Fitting a minibinder to the FAD assembly factor SdhE

How does a small protein hold a surface that is both charged and oily? On this face of SdhE, an FAD assembly factor from Alphaproteobacteria, arginines and glutamates lie among aromatic and aliphatic side chains. A partner has to cover the nonpolar patches while giving the charges fair compensation for any water they lose.

The target sequence was: MDVRRKKLLFQSEHCGIRENDFLLGRFAERRLSSLSDEQLDRYELLLKESDNDIYNWVTGRVPVPERHDHDVMAALISFAKEF

The starting minibinder, 71 residues long, was: MSREVRRLLREFRRLLREFRRDARENGGDVDDDEANRAQRLYFRLAEEYEDEYGTVDGIKPLNRRLLRIIQ

Predicted complex (target, then binder):
């Protein structure tokens, strides 16, 4: 795993709320190596959002905004449903 | 099964029974704060369960029951 992916993995595991540390950390651990550079760009932008917003989008509590309505978000939602 | 997984599982099952009872008695209304608390409890259980067993297959049906109630 390259340096960029290692940094994103660390960020994913330290989101700031326990549920996101789990969901995003496990997603990054298992899926980050298979993402393209463009998908990494989308994931990185997603990680800049607030923890509660990310949680609410990923779990379906709040609709996903247009700026994040893409393949990486769909993958993350699908990943969360595996639990 | 570890004490923590057993504790979380017992607590989550109790919460599901309460939600089922409330749904029957109150026409399906579930308090949003309680729904969020239940979902967060499930993910804590899933973390501990997957760490111990390598899978969540044994508890996935519980999450599906929760989602049917709160959605």
């Amino acid at each position: 795993m390259d340096v960029r992916r290692k940094k994103l993995l660390f960020q994913s595991e330290h989101c700031g709320i326990r549920e996101n540390d789990f969901l995003l950390g496990r997603f990054a651990e298992r899926r980050l190596s298979s993402l393209s550079d463009e998908q990494l760009d989308r994931y990185e932008l997603l990680l800049k959002e607030s923890d509660n917003d990310i949680y609410n989008w990923v779990t379906g509590r709040v609709p996903v905004p247009e700026r994040h309505d893409h393949d990486v978000m769909a993958a993350l939602i699908s990943f969360a449903k595996e639990f | 099964m570890s004490r923590e997984v057993r504790r979380l599982l017992r607590e989550f099952r109790r919460l599901l029974r309460e939600f089922r009872r409330d749904a029957r008695e109150n026409g399906g209304d579930v308090d949003d704060d309680e729904a969020n608390r239940a979902q967060r409890l499930y993910f804590r259980l899933a973390e501990e369960y997957e760490d111990e067993y390598g899978t969540v297959d044994g508890i996935k049906p519980l999450n599906r029951r929760l989602l049917r109630i709160i959605q």

Every structure and binding outcome here was predicted from computer models of the complex, and none was measured. A script chose the substitutions, applying them each time to the running best.

The first design made the substitution D32W in the binder's second helix, where Asp32 formed a salt bridge with the target's Arg61. It was predicted to destabilize the complex. The model could not place the variant with confidence, so there were no new contacts to read. Perhaps the bulky indole was a poor fit in a spot that had held a small polar group.

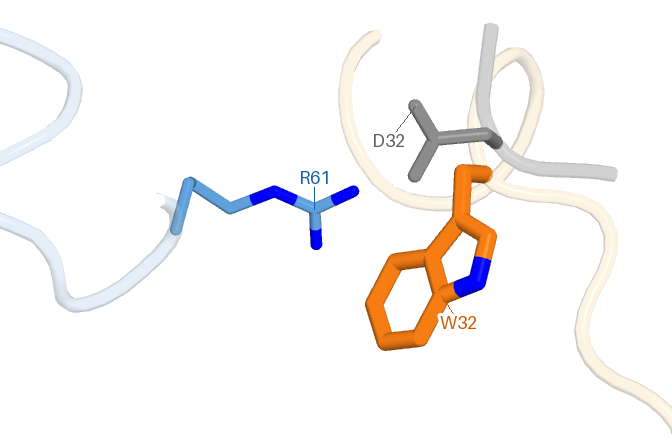
D32W near target Arg61, with the variant laid onto the earlier design's pose, the old side chain in gray, the new one in orange and the target in blue. Each close-up shows one of several predicted models, with close polar atoms joined by dashes; some don't hold up in repeat predictions, and the text doesn't count them.

Next came Y42E, E47T and K60H together. The binder's Tyr42 lay against target Phe83 and hydrogen-bonded to its backbone, while Glu47 paired with target Arg18 and rested on Phe22. Binder Lys60 touched target Glu82 and Phe83, with a hydrogen bond to the Glu82 backbone. Predicted affinity went sharply down, and no reliable pose emerged. Three sets of contacts had been put at risk at once, so the blame could not be divided.

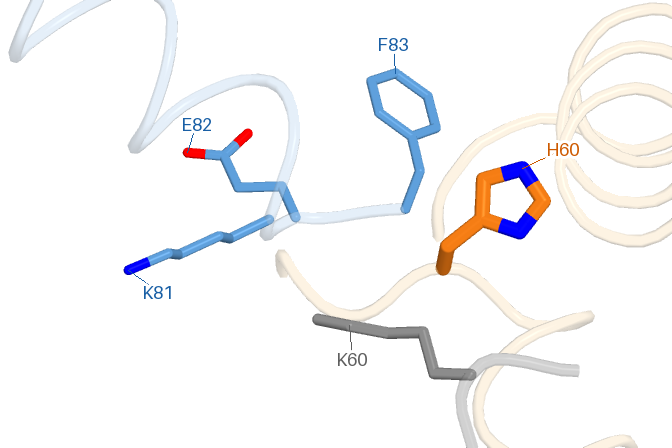
K60H with target Lys81, Glu82 and Phe83, the variant overlaid on the earlier design's pose.

E50A trimmed a binder glutamate that bridged to both Arg26 and Arg30 of the target and also touched Phe83. Basically, this pushed predicted binding downward. The docking became uncertain, but a likely reason was easy to find: a methyl group cannot replace a carboxylate serving two positive charges.

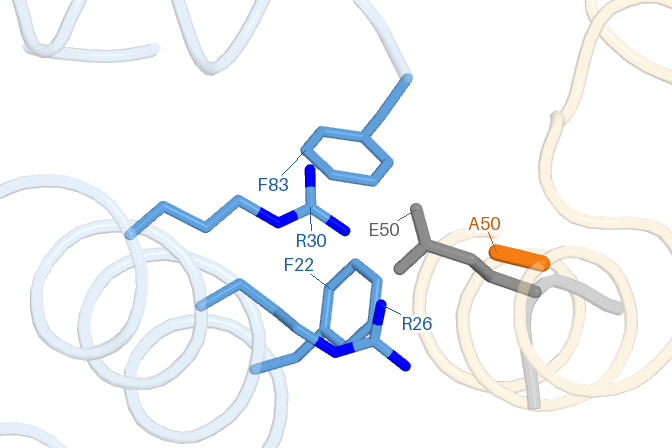
E50A with target Phe22, Arg26, Arg30 and Phe83.

R44W replaced a binder arginine that lay against the target's Arg18, putting like charges close together. The computed verdict was worse, with no trustworthy pose to explain it. Arginines can stack face to face despite their charge, and this pair may have made a useful contact that tryptophan could not reproduce.

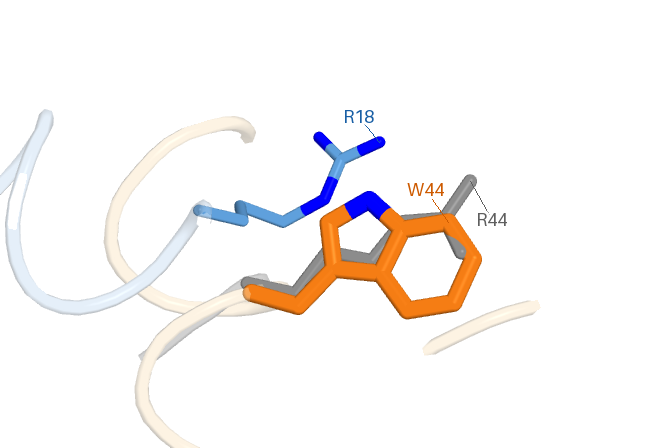
R44W beside target Arg18.

Another design combined N36D, Q39L and Y42F. On the binder, Asn36 hydrogen-bonded to target Arg61, Gln39 brushed target Tyr55, Thr59 and Arg61, and Tyr42 held Phe83 through packing and a hydrogen bond. Built from the running best, this variant was predicted to be much the weaker binder. Its placement was unresolved, and the result alone could not say which substitution was responsible.

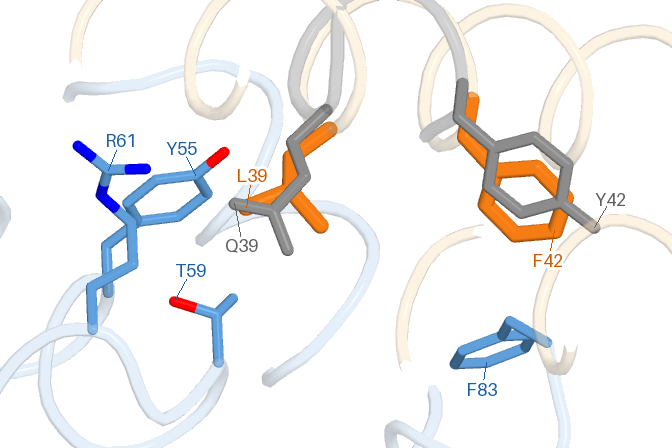
Q39L and Y42F with target Tyr55, Thr59, Arg61 and Phe83.

N36D was then tried alone, exchanging the amide that hydrogen-bonded to target Arg61 for a carboxylate of nearly the same shape. Owing to this substitution, the modelled complex strengthened greatly, and the design became the running best. Asp36 only grazed target Tyr55 and Arg61, while binder Asp32 gained a backbone hydrogen bond to Arg61. Those contacts hardly explained so large a gain, though extra negative charge near the arginine plausibly helped. A favorable substitution had evidently been hidden inside the preceding trio.

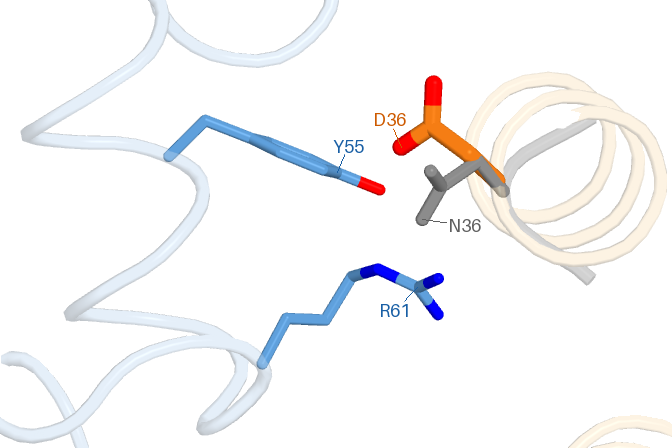
N36D with target Tyr55 and Arg61.

On that background came D32W, N63H and I70M. Asp32 had its backbone hydrogen bond to target Arg61, and in the binder's third helix Asn63 and Ile70 lightly touched target Phe83 and Arg61, respectively. The set was predicted to destabilize the complex severely and gave no dependable pose. Tryptophan at 32 was a natural suspect, having already done poorly alone, but the other two were not cleared.

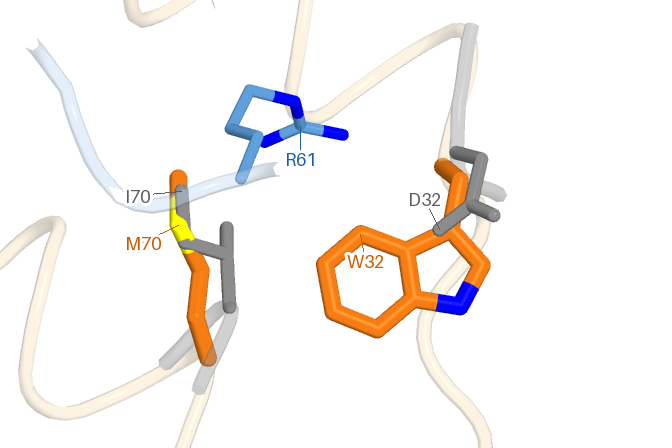
D32W and I70M near target Arg61, with the variant superimposed on the earlier design's pose.

The following design carried E25R, D32Q and N63H. Glu25, in the binder's first helix, had no lasting contact with the target, Asp32 made the backbone hydrogen bond to Arg61, and Asn63 skimmed Phe83. Predicted affinity went sharply up, and all three were carried forward in the new running best.

His63 now packed against target Phe83 and hydrogen-bonded to its backbone, two jobs that suit a ring that is both flat and polar. Arg25 made no persistent contact, Gln32 just reached Arg61, and binder Gln39 and Phe43 stopped packing on target Thr59. The histidine offered the most visible explanation, although no design isolated its share of the gain.

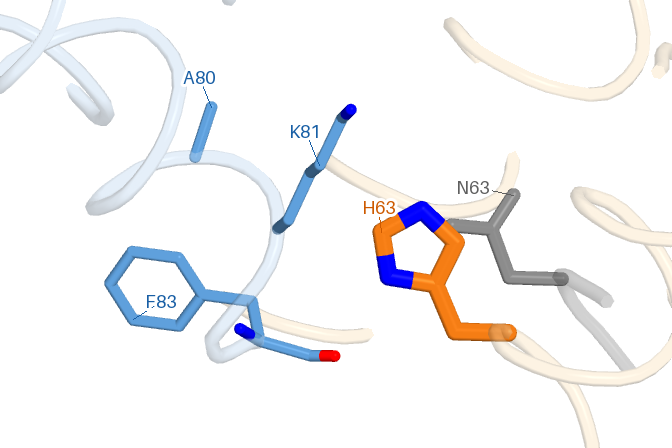
N63H with target Ala80, Lys81 and Phe83.

A23V enlarged a residue in the binder's first helix that had no regular contact with the target. This moved predicted binding essentially nowhere, and the running best stayed as it was. Valine did not engage the target either, so presumably the interface was indifferent to the extra bulk.

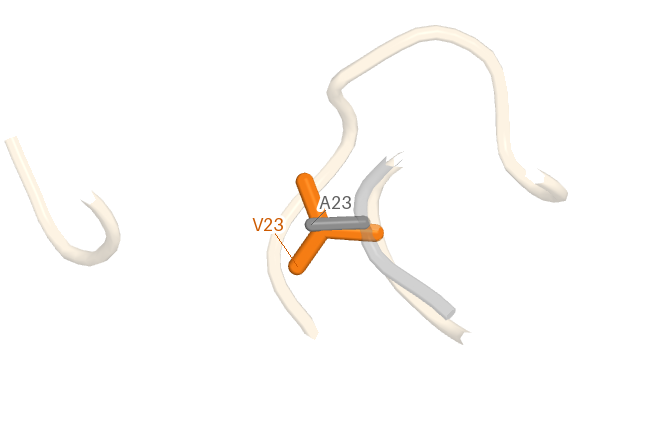
A23V, with no target residue close enough to be drawn.

Y42F, on its own, removed the hydroxyl from the binder tyrosine that packed on target Phe83 and hydrogen-bonded to its backbone. The computed call was no real difference, and tyrosine was retained. Phe42 kept the packing without the hydrogen bond. Elsewhere, binder Ala46 gained contact with target Phe83 and Leu67 with Lys81, while Lys60 stopped packing on Glu82. The ring seemed to matter more than the hydroxyl, though the shifted contacts may have offset a loss.

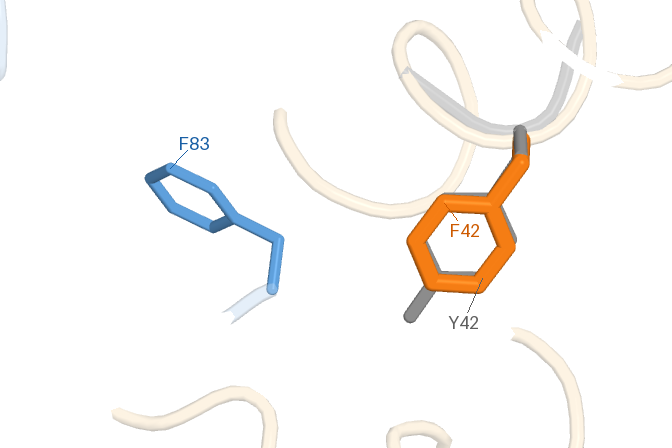
Y42F beside target Phe83.

Q39L put a hydrophobic branch in place of the binder glutamine that lightly touched target Tyr55 and Thr59. Compared with the running best, the variant was predicted to be a far weaker binder. Leu39 packed against target Arg61, and binder Phe43 lost its packing on Tyr55. Branching close to the backbone may have disturbed the seating of the helix, or put a nonpolar group where a polar one was preferred. This also made Q39L the likeliest culprit in its earlier trio with N36D and Y42F.

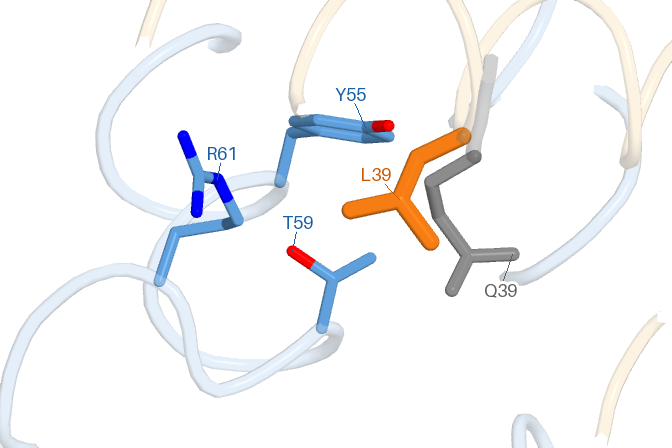
Q39L with target Tyr55, Thr59 and Arg61.

R64Q neutralized an arginine in the binder's third helix that had no consistent partner on the target. With this substitution the modelled complex held about as well as before, and it was not adopted. Gln64 grazed target Lys81, and binder Tyr42 lost its hydrogen bond to the Phe83 backbone, a further hint that this bond was dispensable.

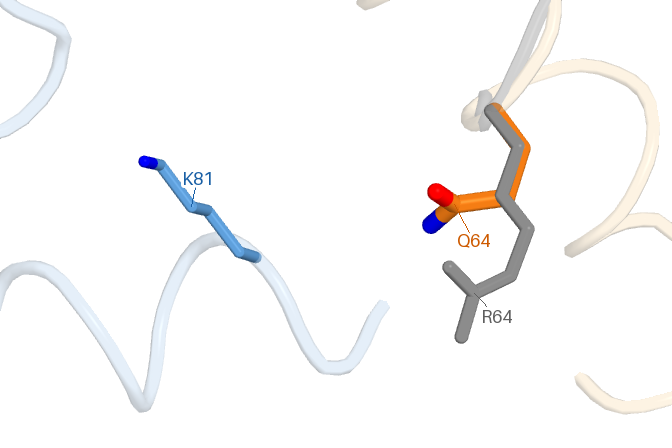
R64Q near target Lys81.

H63Y exchanged the binder histidine, with its packing and backbone hydrogen bond at target Phe83, for a larger aromatic. It was predicted to destabilize the complex greatly. Tyr63 still lay against Phe83, but the hydrogen bond was gone. A ring alone was apparently insufficient, probably because histidine's nitrogens sat at a useful distance from the backbone and tyrosine's hydroxyl reached too far.

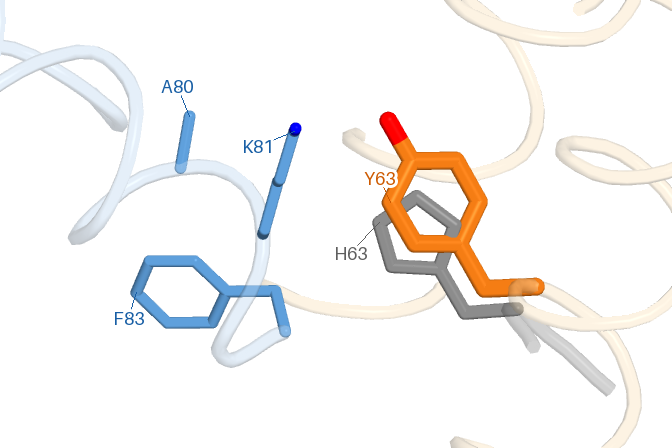
H63Y with target Ala80, Lys81 and Phe83.

Q32W, Y42F and R64Q were then combined. Binder Gln32 had slight contact with target Arg61, Tyr42 packed on and hydrogen-bonded to Phe83, and Arg64 had no stable partner. Predicted affinity fell steeply, and the pose could not be established. Since Y42F and R64Q had each been about neutral, suspicion again fell on tryptophan at 32, although the combination itself might have mattered.

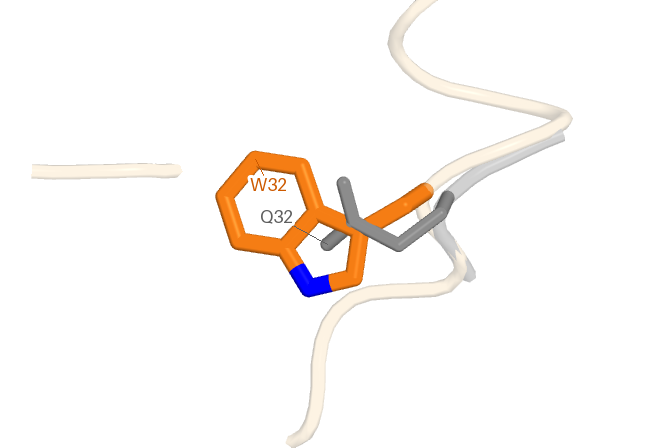
Q32W, with the variant laid onto the earlier design's pose and no target residue near enough to be drawn.

D36P, F43E and E47N all fell along the binder's second helix. In the running best, Asp36 packed against target Arg61 and by now formed a salt bridge with it. Phe43 rested on target Phe22, Leu23 and Tyr55, and Glu47 paired with Arg18 while touching Phe22. Together the substitutions pushed predicted binding far downward, leaving no credible pose. Any could have contributed, since proline strains helices, glutamate suits a nonpolar patch poorly, and asparagine cannot form a salt bridge.

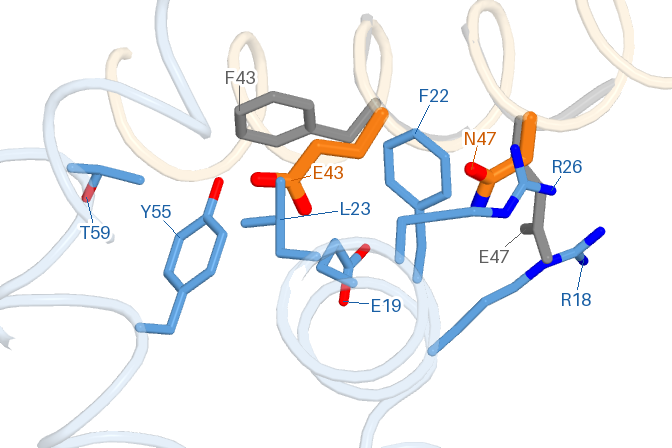
F43E and E47N with target Arg18, Glu19, Phe22, Leu23, Arg26, Tyr55 and Thr59, the variant overlaid on the earlier design's pose.

Another design introduced Q32N, D33Y and Q39I. Binder Gln32 skimmed target Arg61, Asp33 formed a salt bridge with that arginine, and Gln39 brushed Tyr55 and Thr59. The computed verdict was much worse, again without a settled pose. Losing an acid near Arg61 and placing another branched hydrophobe at 39 were both plausible causes, but they were not separated.

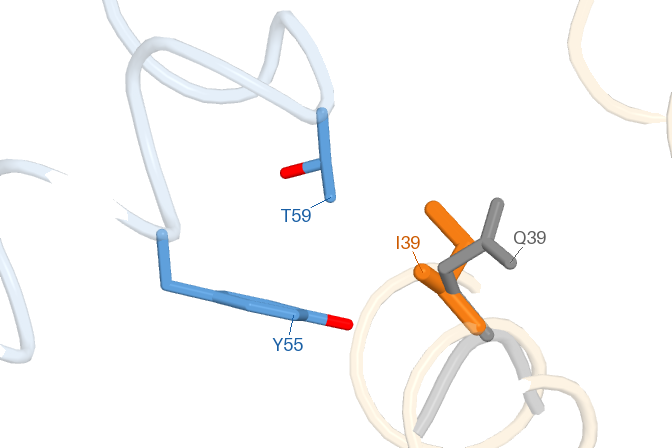
Q39I with target Tyr55 and Thr59, the variant superimposed on the earlier design's pose.

The best design overall was therefore the one carrying N36D plus E25R, D32Q and N63H. It had a confidently modelled interface and was predicted to bind far better than the start.

Its sequence was: MSREVRRLLREFRRLLREFRRDARRNGGDVDQDEADRAQRLYFRLAEEYEDEYGTVDGIKPLHRRLLRIIQ

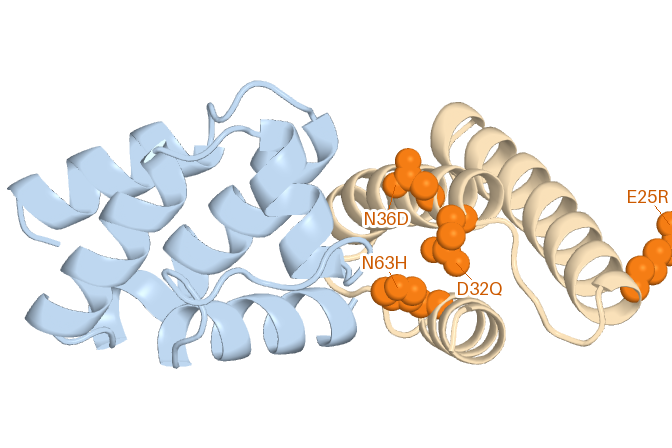
The whole final complex, with the target in pale blue, the binder in pale orange and the side chains that differ from the start as orange spheres.

So what did this target want? The predictions favored acids along the binder's second helix, facing the target's arginines: Asp33 and Asp36 at Arg61, Glu47 and Glu48 at Arg18, and Glu50 and Asp51 at Arg26, with Glu50 also reaching Arg30. Single substitutions supported the acids at 36 and 50, while the rest were inferred from contacts or combined changes. Binder Arg40 supplied the opposite charge for target Glu19, and Phe43 and Ala46 covered the nonpolar patch around target Phe22.

At the end of the target chain, the models favored surrounding Phe83 with an aromatic ring at binder position 42, Val56 and a hydrogen-bonding histidine at 63, with Lys60 holding the neighboring Glu82. They tolerated valine at 23, phenylalanine at 42 and glutamine at 64, each on its own. They argued against tryptophan at 32 or 44, alanine at 50, tyrosine at 63, and leucine, perhaps also isoleucine, at 39. On this surface, the predictions favored matched charges and well-placed polar groups over added hydrophobic bulk.